Side-chain changes in a minibinder against Colicin-D

The starting design was a 66-residue minibinder with three helices, and it had no reliably defined position on its target, Colicin-D. All structures and binding outcomes described here were predicted from modeled complexes, and none was measured.

Target sequence: MSMDLINLARRFSNSVVSAEAFADTYIAQWSNERDTDRLKHDETNISECASSIFVLADSFNPDANRRESELDEKHLKLEVQSTLRKFNLD

Starting binder sequence: QERGFERWLAQGPSEEERERFGRARAREFLRNLSSELAVLIARRYYEALYGPDEEGFQRWLRELRA

Here is the predicted structure of the unmutated complex.
């Protein structure tokens, strides 16, 4: 369920995991949940937060020649932290 | 580098499911982030679905905001 994804995002927000490990793990778990159940429709604050963070993780690129649509580690962390706070899940 | 949305596309959802997912994510993102960043990321979703096309992207963006 999406709470495992939120806890992963919290660990990244607190610098417990690297941005690359966070993004790869988050996307893999999101994709697995999608493949097995087609993502349940969100009736909860948790599911909306997890979907928003998926978009952020999906936009992460560690390489210096990243596209304008992509985030480096610093901006990814700031956006994840802001998103968790917005949904009161920080 | 290939990420989760592009990886999901490769796993074989229908064209309708691809479009619905991409639109939903872009719309949510446009609502939740700053205008500049949200547009840049929405363009990424559009280009993953349809390829580079600035005129088409602006039309698509207008539909999402309506």
């Amino acid at each position: 369920m999406s709470m495992d994804l939120i806890n992963l995002a919290r660990r990244f927000s607190n610098s417990v995991v690297s941005a690359e490990a966070f993004a790869d793990t988050y996307i893999a778990q999101w994709s697995n949940e999608r493949d097995t159940d087609r993502l349940k429709h969100d009736e909860t604050n948790i599911s909306e937060c997890a979907s928003s963070i998926f978009v952020l993780a999906d936009s992460f690129n560690p390489d210096a020649n990243r596209r304008e649509s992509e985030l480096d580690e610093k901006h990814l962390k700031l956006e994840v932290q802001s998103t968790l706070r917005k949904f009161n899940l920080d | 580098q290939e990420r989760g949305f592009e990886r999901w596309l490769a796993q074989g959802p229908s064209e309708e499911e691809r479009e619905r997912f991409g639109r939903a994510r872009a719309r949510e993102f446009l609502r939740n982030l700053s205008s500049e960043l949200a547009v840049l990321i929405a363009r990424r979703y559009y280009e993953a679905l349809y390829g580079p096309d600035e005129e088409g992207f602006q039309r698509w963006l207008r539909e999402l905001r309506a």

Each step mutated the best binder so far, called the incumbent, and was compared with it.

Step 1 combined Leu33Tyr, in a loop, with Ile41Met, in helix 3, and the predicted effect was negative. Neither design could be placed on the target with confidence, so contacts could not explain the result. The starting design remained the incumbent.

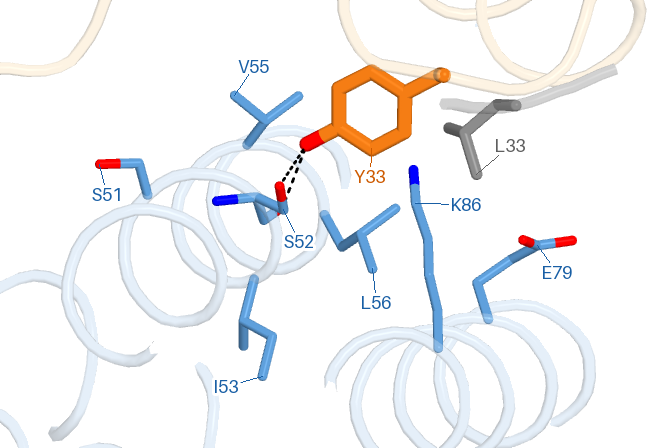
Leu33Tyr near target Val55, Leu56 and Glu79, with the old side chain gray, the new one orange and target residues blue. These views use one predicted model apiece and draw its polar contacts as dashes; only those that persist from model to model count as bonds in the text.

Step 2, Gln1Leu in the N-terminal loop, was predicted to improve binding. The binder now had a defined pose, although Leu1 only grazed target Pro62, too little contact to account for the gain. This variant became the incumbent.

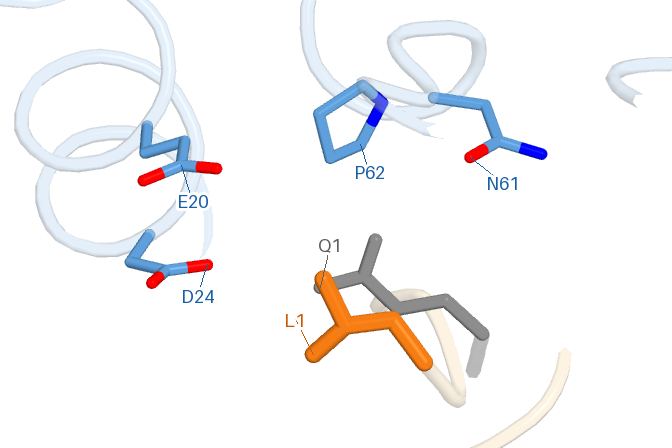
Gln1Leu with target Glu20, Asp24, Asn61 and Pro62.

Step 3 paired Arg3Glu, in the same loop, with Asn32Tyr, in helix 2, and predicted affinity fell sharply. Arg3 had formed a salt bridge with target Asp24, rested against Ile27 and Phe60, and hydrogen-bonded to the Phe60 backbone. Asn32 had hydrogen-bonded to target Ser52 and touched Phe87. The variant lost its defined pose and was discarded. Charge repulsion at position 3 or crowding at position 32 could have been responsible.

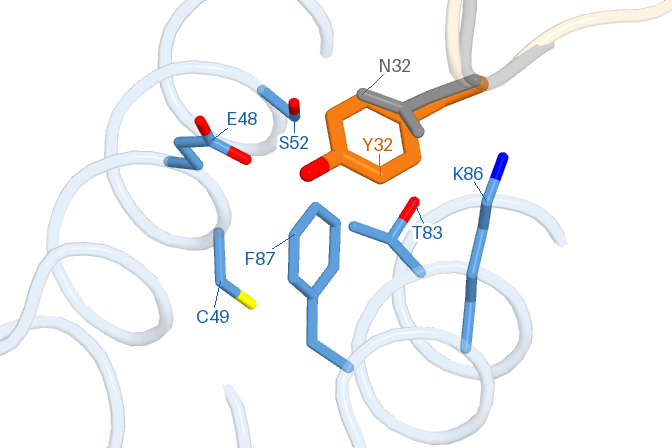
Asn32Tyr, laid onto the earlier design's pose, with target Glu48, Ser52, Lys86 and Phe87.

Step 4, Phe29Ala in helix 2, gave a large predicted gain. The phenyl ring had pressed against target Val55, which alanine scarcely reached. Binder Arg25 gained packing with target Phe54 and lost a hydrogen bond to Ser51, while binder Arg44 lost one to the target's Ser69 backbone. The ring may have been too bulky to let the helices settle together. Ala29 was carried forward.

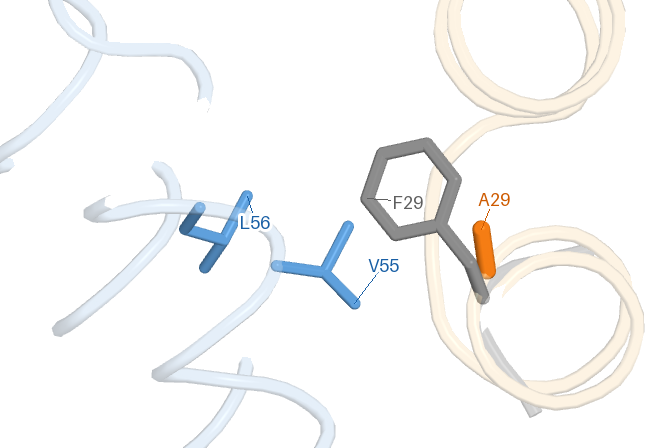
Phe29Ala with target Val55 and Leu56.

Step 5 introduced Glu28Thr in helix 2 and Leu37Ile in helix 3, and predicted affinity rose. Thr28 gave up glutamate's hydrogen bond to target Ser51 but lay against both Ser51 and Ser52. Ile37 kept leucine's contacts with target Leu71 and Glu79. This step alone could not divide the credit, and both mutations entered the incumbent.

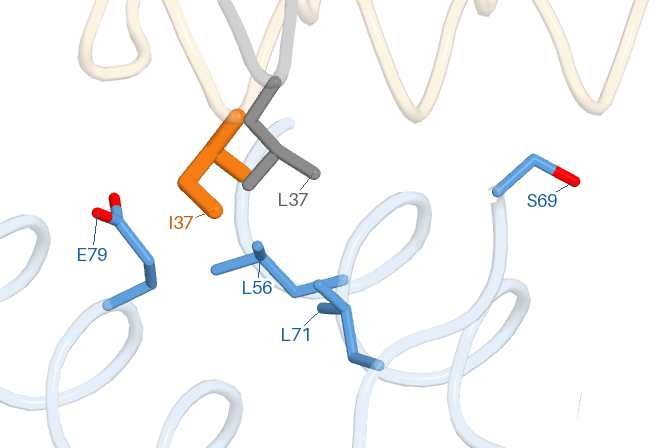
Leu37Ile with target Leu56, Ser69, Leu71 and Glu79.

Step 6, Thr28Val, left predicted affinity essentially unchanged. Valine, similar in shape to threonine but without its hydroxyl, met the same two target serines. This suggested that the hydroxyl contributed little. The incumbent kept Thr28.

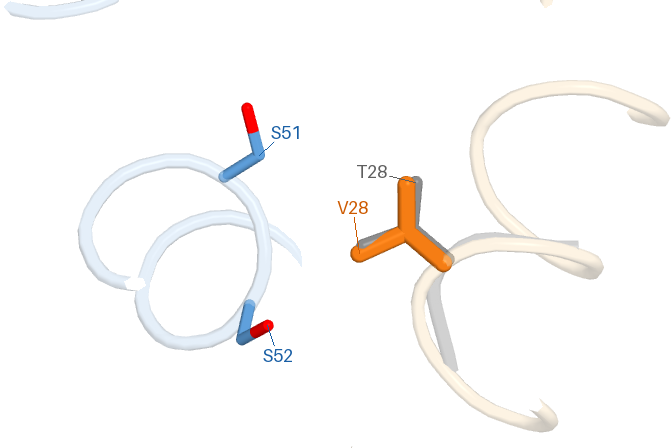
Thr28Val with target Ser51 and Ser52.

Step 7 made Phe21Tyr in helix 2, with a neutral predicted effect. Phenylalanine had nestled against target Trp30, Arg34 and Phe54. Tyrosine retained only Arg34 as a partner, adding a hydrogen bond to it. The polar gain may have offset the lost aromatic packing, and Phe21 stayed.

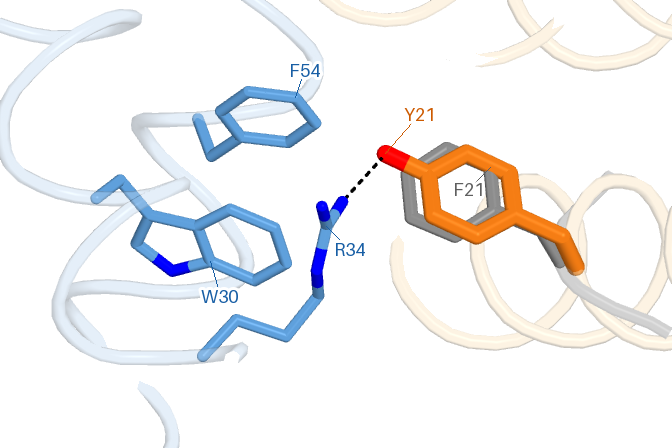
Phe21Tyr with target Trp30, Arg34 and Phe54.

Step 8, Leu33Ser in the loop between helices 2 and 3, was predicted to impair binding. Leucine had packed against target Leu56, whereas serine only skimmed Leu56 and Glu79. A small polar side chain probably left this hydrophobic spot poorly covered. Leu33 was retained.

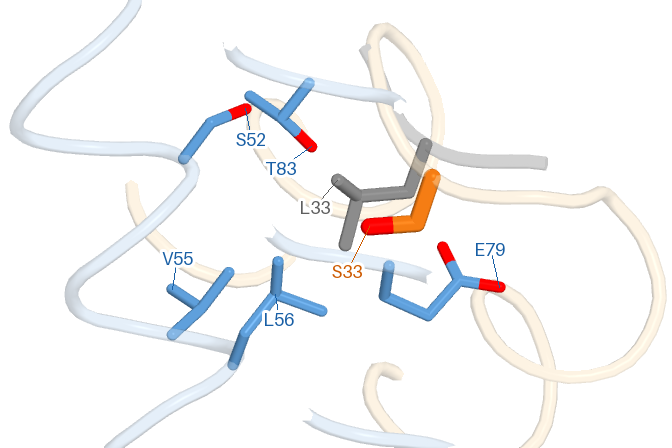
Leu33Ser with target Val55, Leu56, Glu79 and Thr83.

Step 9, Ile37Leu, restored the original residue and brought a predicted gain. Both isomers touched target Leu71 and Glu79, so leucine's shape may simply have fitted better. Farther away, binder Leu1 gained packing and a backbone-to-backbone hydrogen bond with target Asp58, and binder Thr28 reached target Val55. This new incumbent differed from that of step 4 only by Glu28Thr, which could now be credited with the predicted gain in step 5.

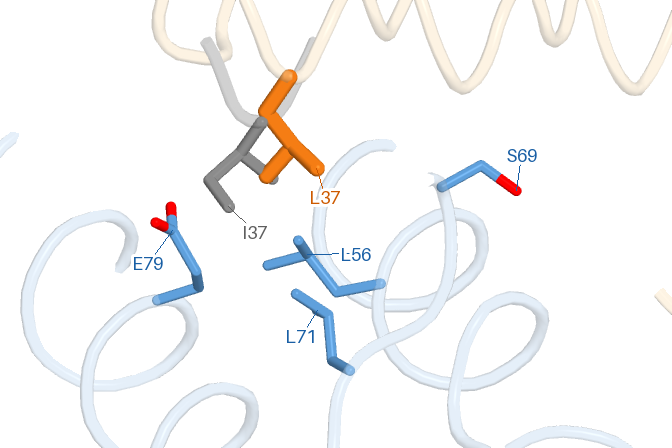
Ile37Leu with target Leu56, Ser69, Leu71 and Glu79.

Step 10, Arg3Leu, made no appreciable difference to predicted binding. Arginine's salt bridge with target Asp24 and its contacts with Phe60 vanished, leaving leucine in faint contact with Ile27. A new salt bridge between binder Glu6 and target Arg67 may have compensated. Arg3 stayed, though it appeared less essential than its contacts implied.

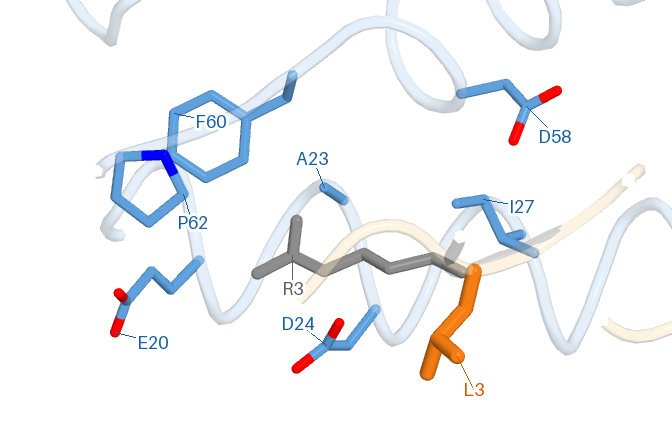
Arg3Leu with target Asp24, Ile27, Asp58 and Phe60.

Step 11 combined Leu1Tyr with Asn32Phe, and predicted affinity fell. Tyr1 lay against target Asn61 and Pro62 instead of Asp58. Phe32 preserved packing with target Glu48 and Phe87 but could not make asparagine's side-chain hydrogen bonds to Glu48 and Ser52. Either mutation could have caused the loss, and neither was kept.

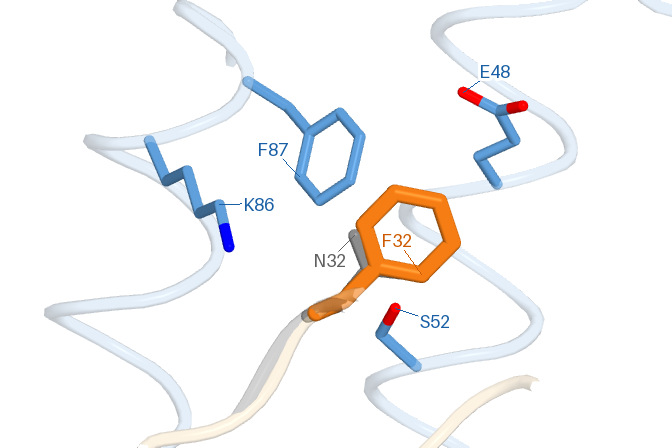
Asn32Phe with target Glu48, Ser52, Lys86 and Phe87.

Step 12, Trp8Asp in helix 1, had a negative predicted effect. Tryptophan had only brushed target Arg34, while aspartate formed a salt bridge with it. However, binder Leu1 lost its hold on target Asp58, and binder Arg3 its packing with target Phe60. Aspartate is a poor helix former and may have unsettled the N-terminal region. Trp8 remained.

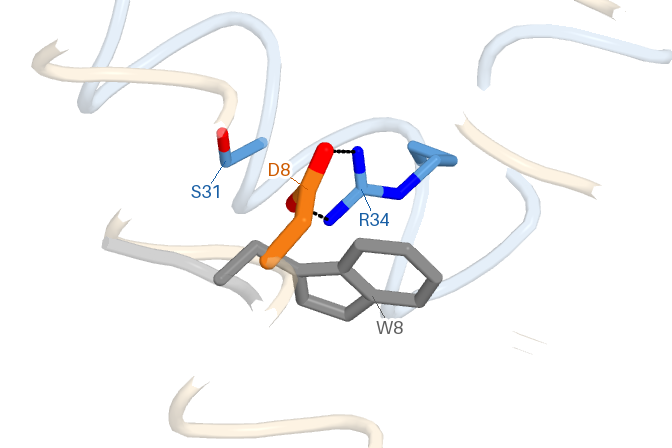
Trp8Asp with target Ser31 and Arg34.

Step 13 made Leu40Gln and Arg44Leu, both in helix 3, and predicted affinity held about level. Gln40 kept contact with target Ser69 but lost Glu68. Leu44 removed a positive charge from beside target Arg67 and rested against Ser59, Ser69 and Glu70. The effects may have cancelled, or both may have been small. The incumbent was unchanged.

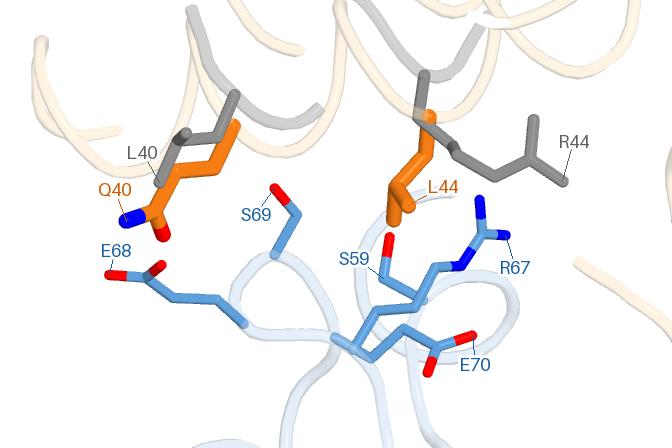
Arg44Leu and Leu40Gln with target Ser59, Arg67, Glu68, Ser69 and Glu70.

Step 14, Leu37Asp, produced a large predicted loss. Aspartate gained a hydrogen bond to target His75, but it gave up leucine's contact with target Leu71 and put a negative charge next to Glu79. Lost hydrophobic packing and repulsion probably outweighed the new bond, and the mutation was dropped.

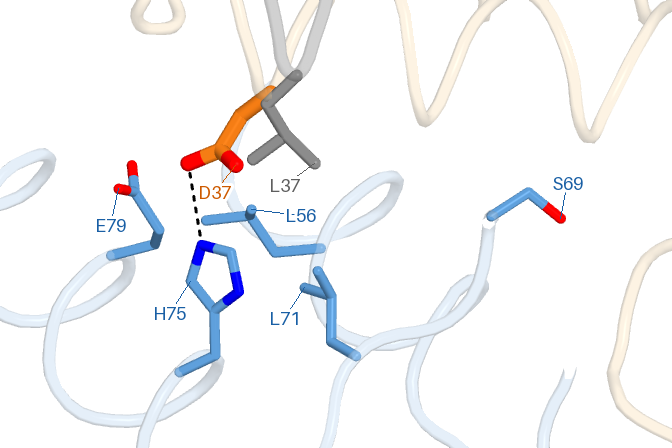
Leu37Asp with target Leu56, Leu71, His75 and Glu79.

Step 15, Arg25Ala in helix 2, was predicted to leave binding much as it was. Arginine had stretched across target Trp30, Phe54 and Val55, whereas alanine made only marginal contact with Val55. The contacts did not explain why so much packing was dispensable. The incumbent kept Arg25.

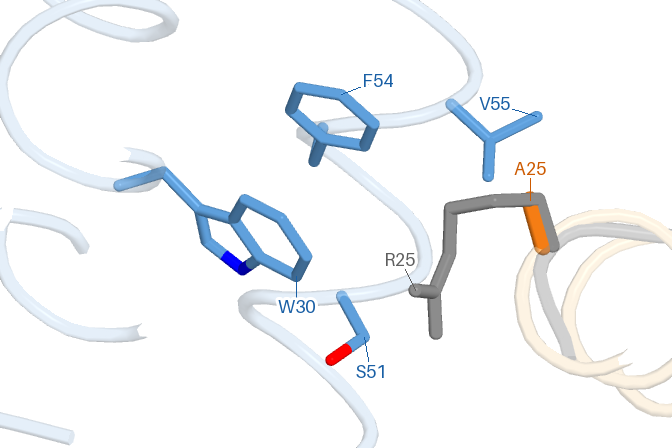
Arg25Ala with target Trp30, Ser51, Phe54 and Val55.

Step 16 made Leu1Glu, and predicted affinity fell steeply. Leucine's packing and backbone hydrogen bond with target Asp58 gave way to glancing contacts with Asn61 and Asp63. Binder Arg3 also lost its contact with target Ile27 and its hydrogen bond to Phe60. This acidic part of the target probably repelled glutamate, displacing the loop. The variant was set aside.

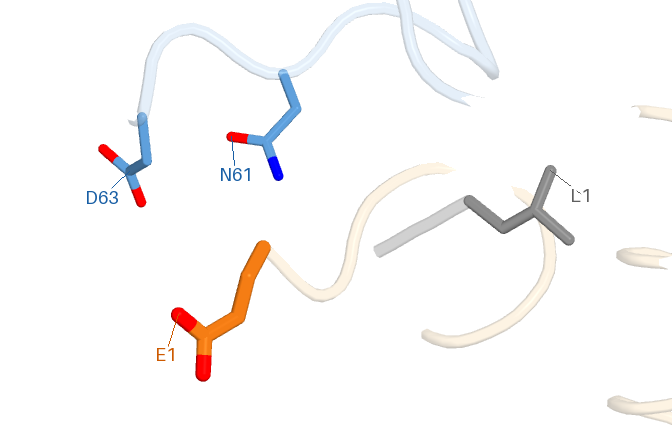
Leu1Glu, with the old binder laid onto the new pose, near target Asn61 and Asp63.

Step 17, Leu1Asn, was predicted to impair binding. Asparagine settled against target Asn61, and leucine's contacts with Asp58 were lost. Because asparagine is uncharged, repulsion could not be the whole story at this position, and leucine's hydrophobic side chain may have helped to seat the terminus. Leu1 was kept.

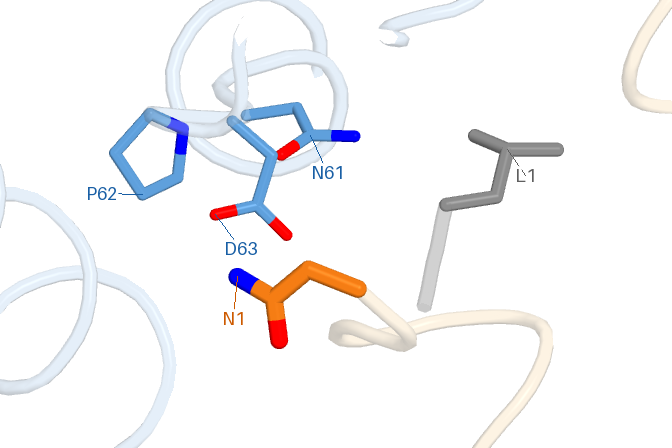
Leu1Asn, with the old binder laid onto the new pose, near target Asn61, Pro62 and Asp63.

The best design overall was the incumbent from step 9, which differed from the start by Gln1Leu, Glu28Thr and Phe29Ala. It showed a large predicted gain over the starting design and had a confidently modeled interface.

Final binder sequence: LERGFERWLAQGPSEEERERFGRARARTALRNLSSELAVLIARRYYEALYGPDEEGFQRWLRELRA

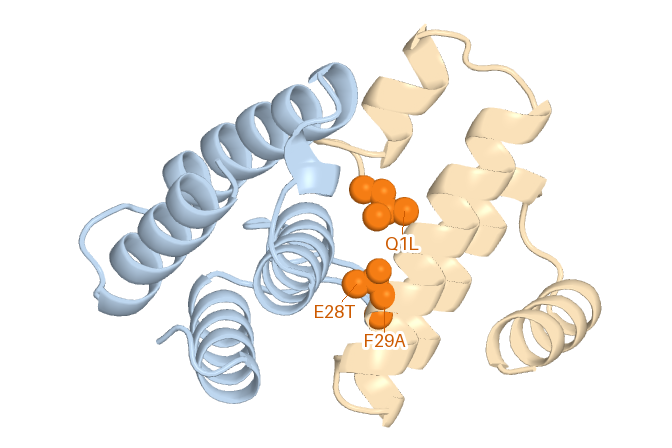
The final complex, with the target pale blue, the binder pale orange and the side chains that differ from the start as orange spheres.

The predictions favored small side chains where binder helix 2 met the target: alanine at position 29, facing target Val55, and threonine or valine at 28, facing Ser51 and Ser52. They also favored leucine at binder positions 1, 33 and 37, against target Asp58, Leu56 and Leu71 respectively, and accepted either phenylalanine or tyrosine at 21, beside target Arg34.

Polar contacts completed the modeled interface. The backbones of binder Leu1, Gly4 and Phe5 hydrogen-bonded to target Asp58, binder Arg31 paired with target Glu48, and binder Asn32 bonded to target Glu48, Ser52 and Lys86, although no step isolated the value of these bonds. Binder Arg3 and Arg25 each tolerated a nonpolar replacement, and positions 40 and 44 tolerated a joint change.

The predictions argued against an aromatic ring at binder position 29, polar replacements for Leu1 or Leu33, aspartate in place of Trp8, and especially negative charge at positions 1 and 37, where the target already presented acidic side chains.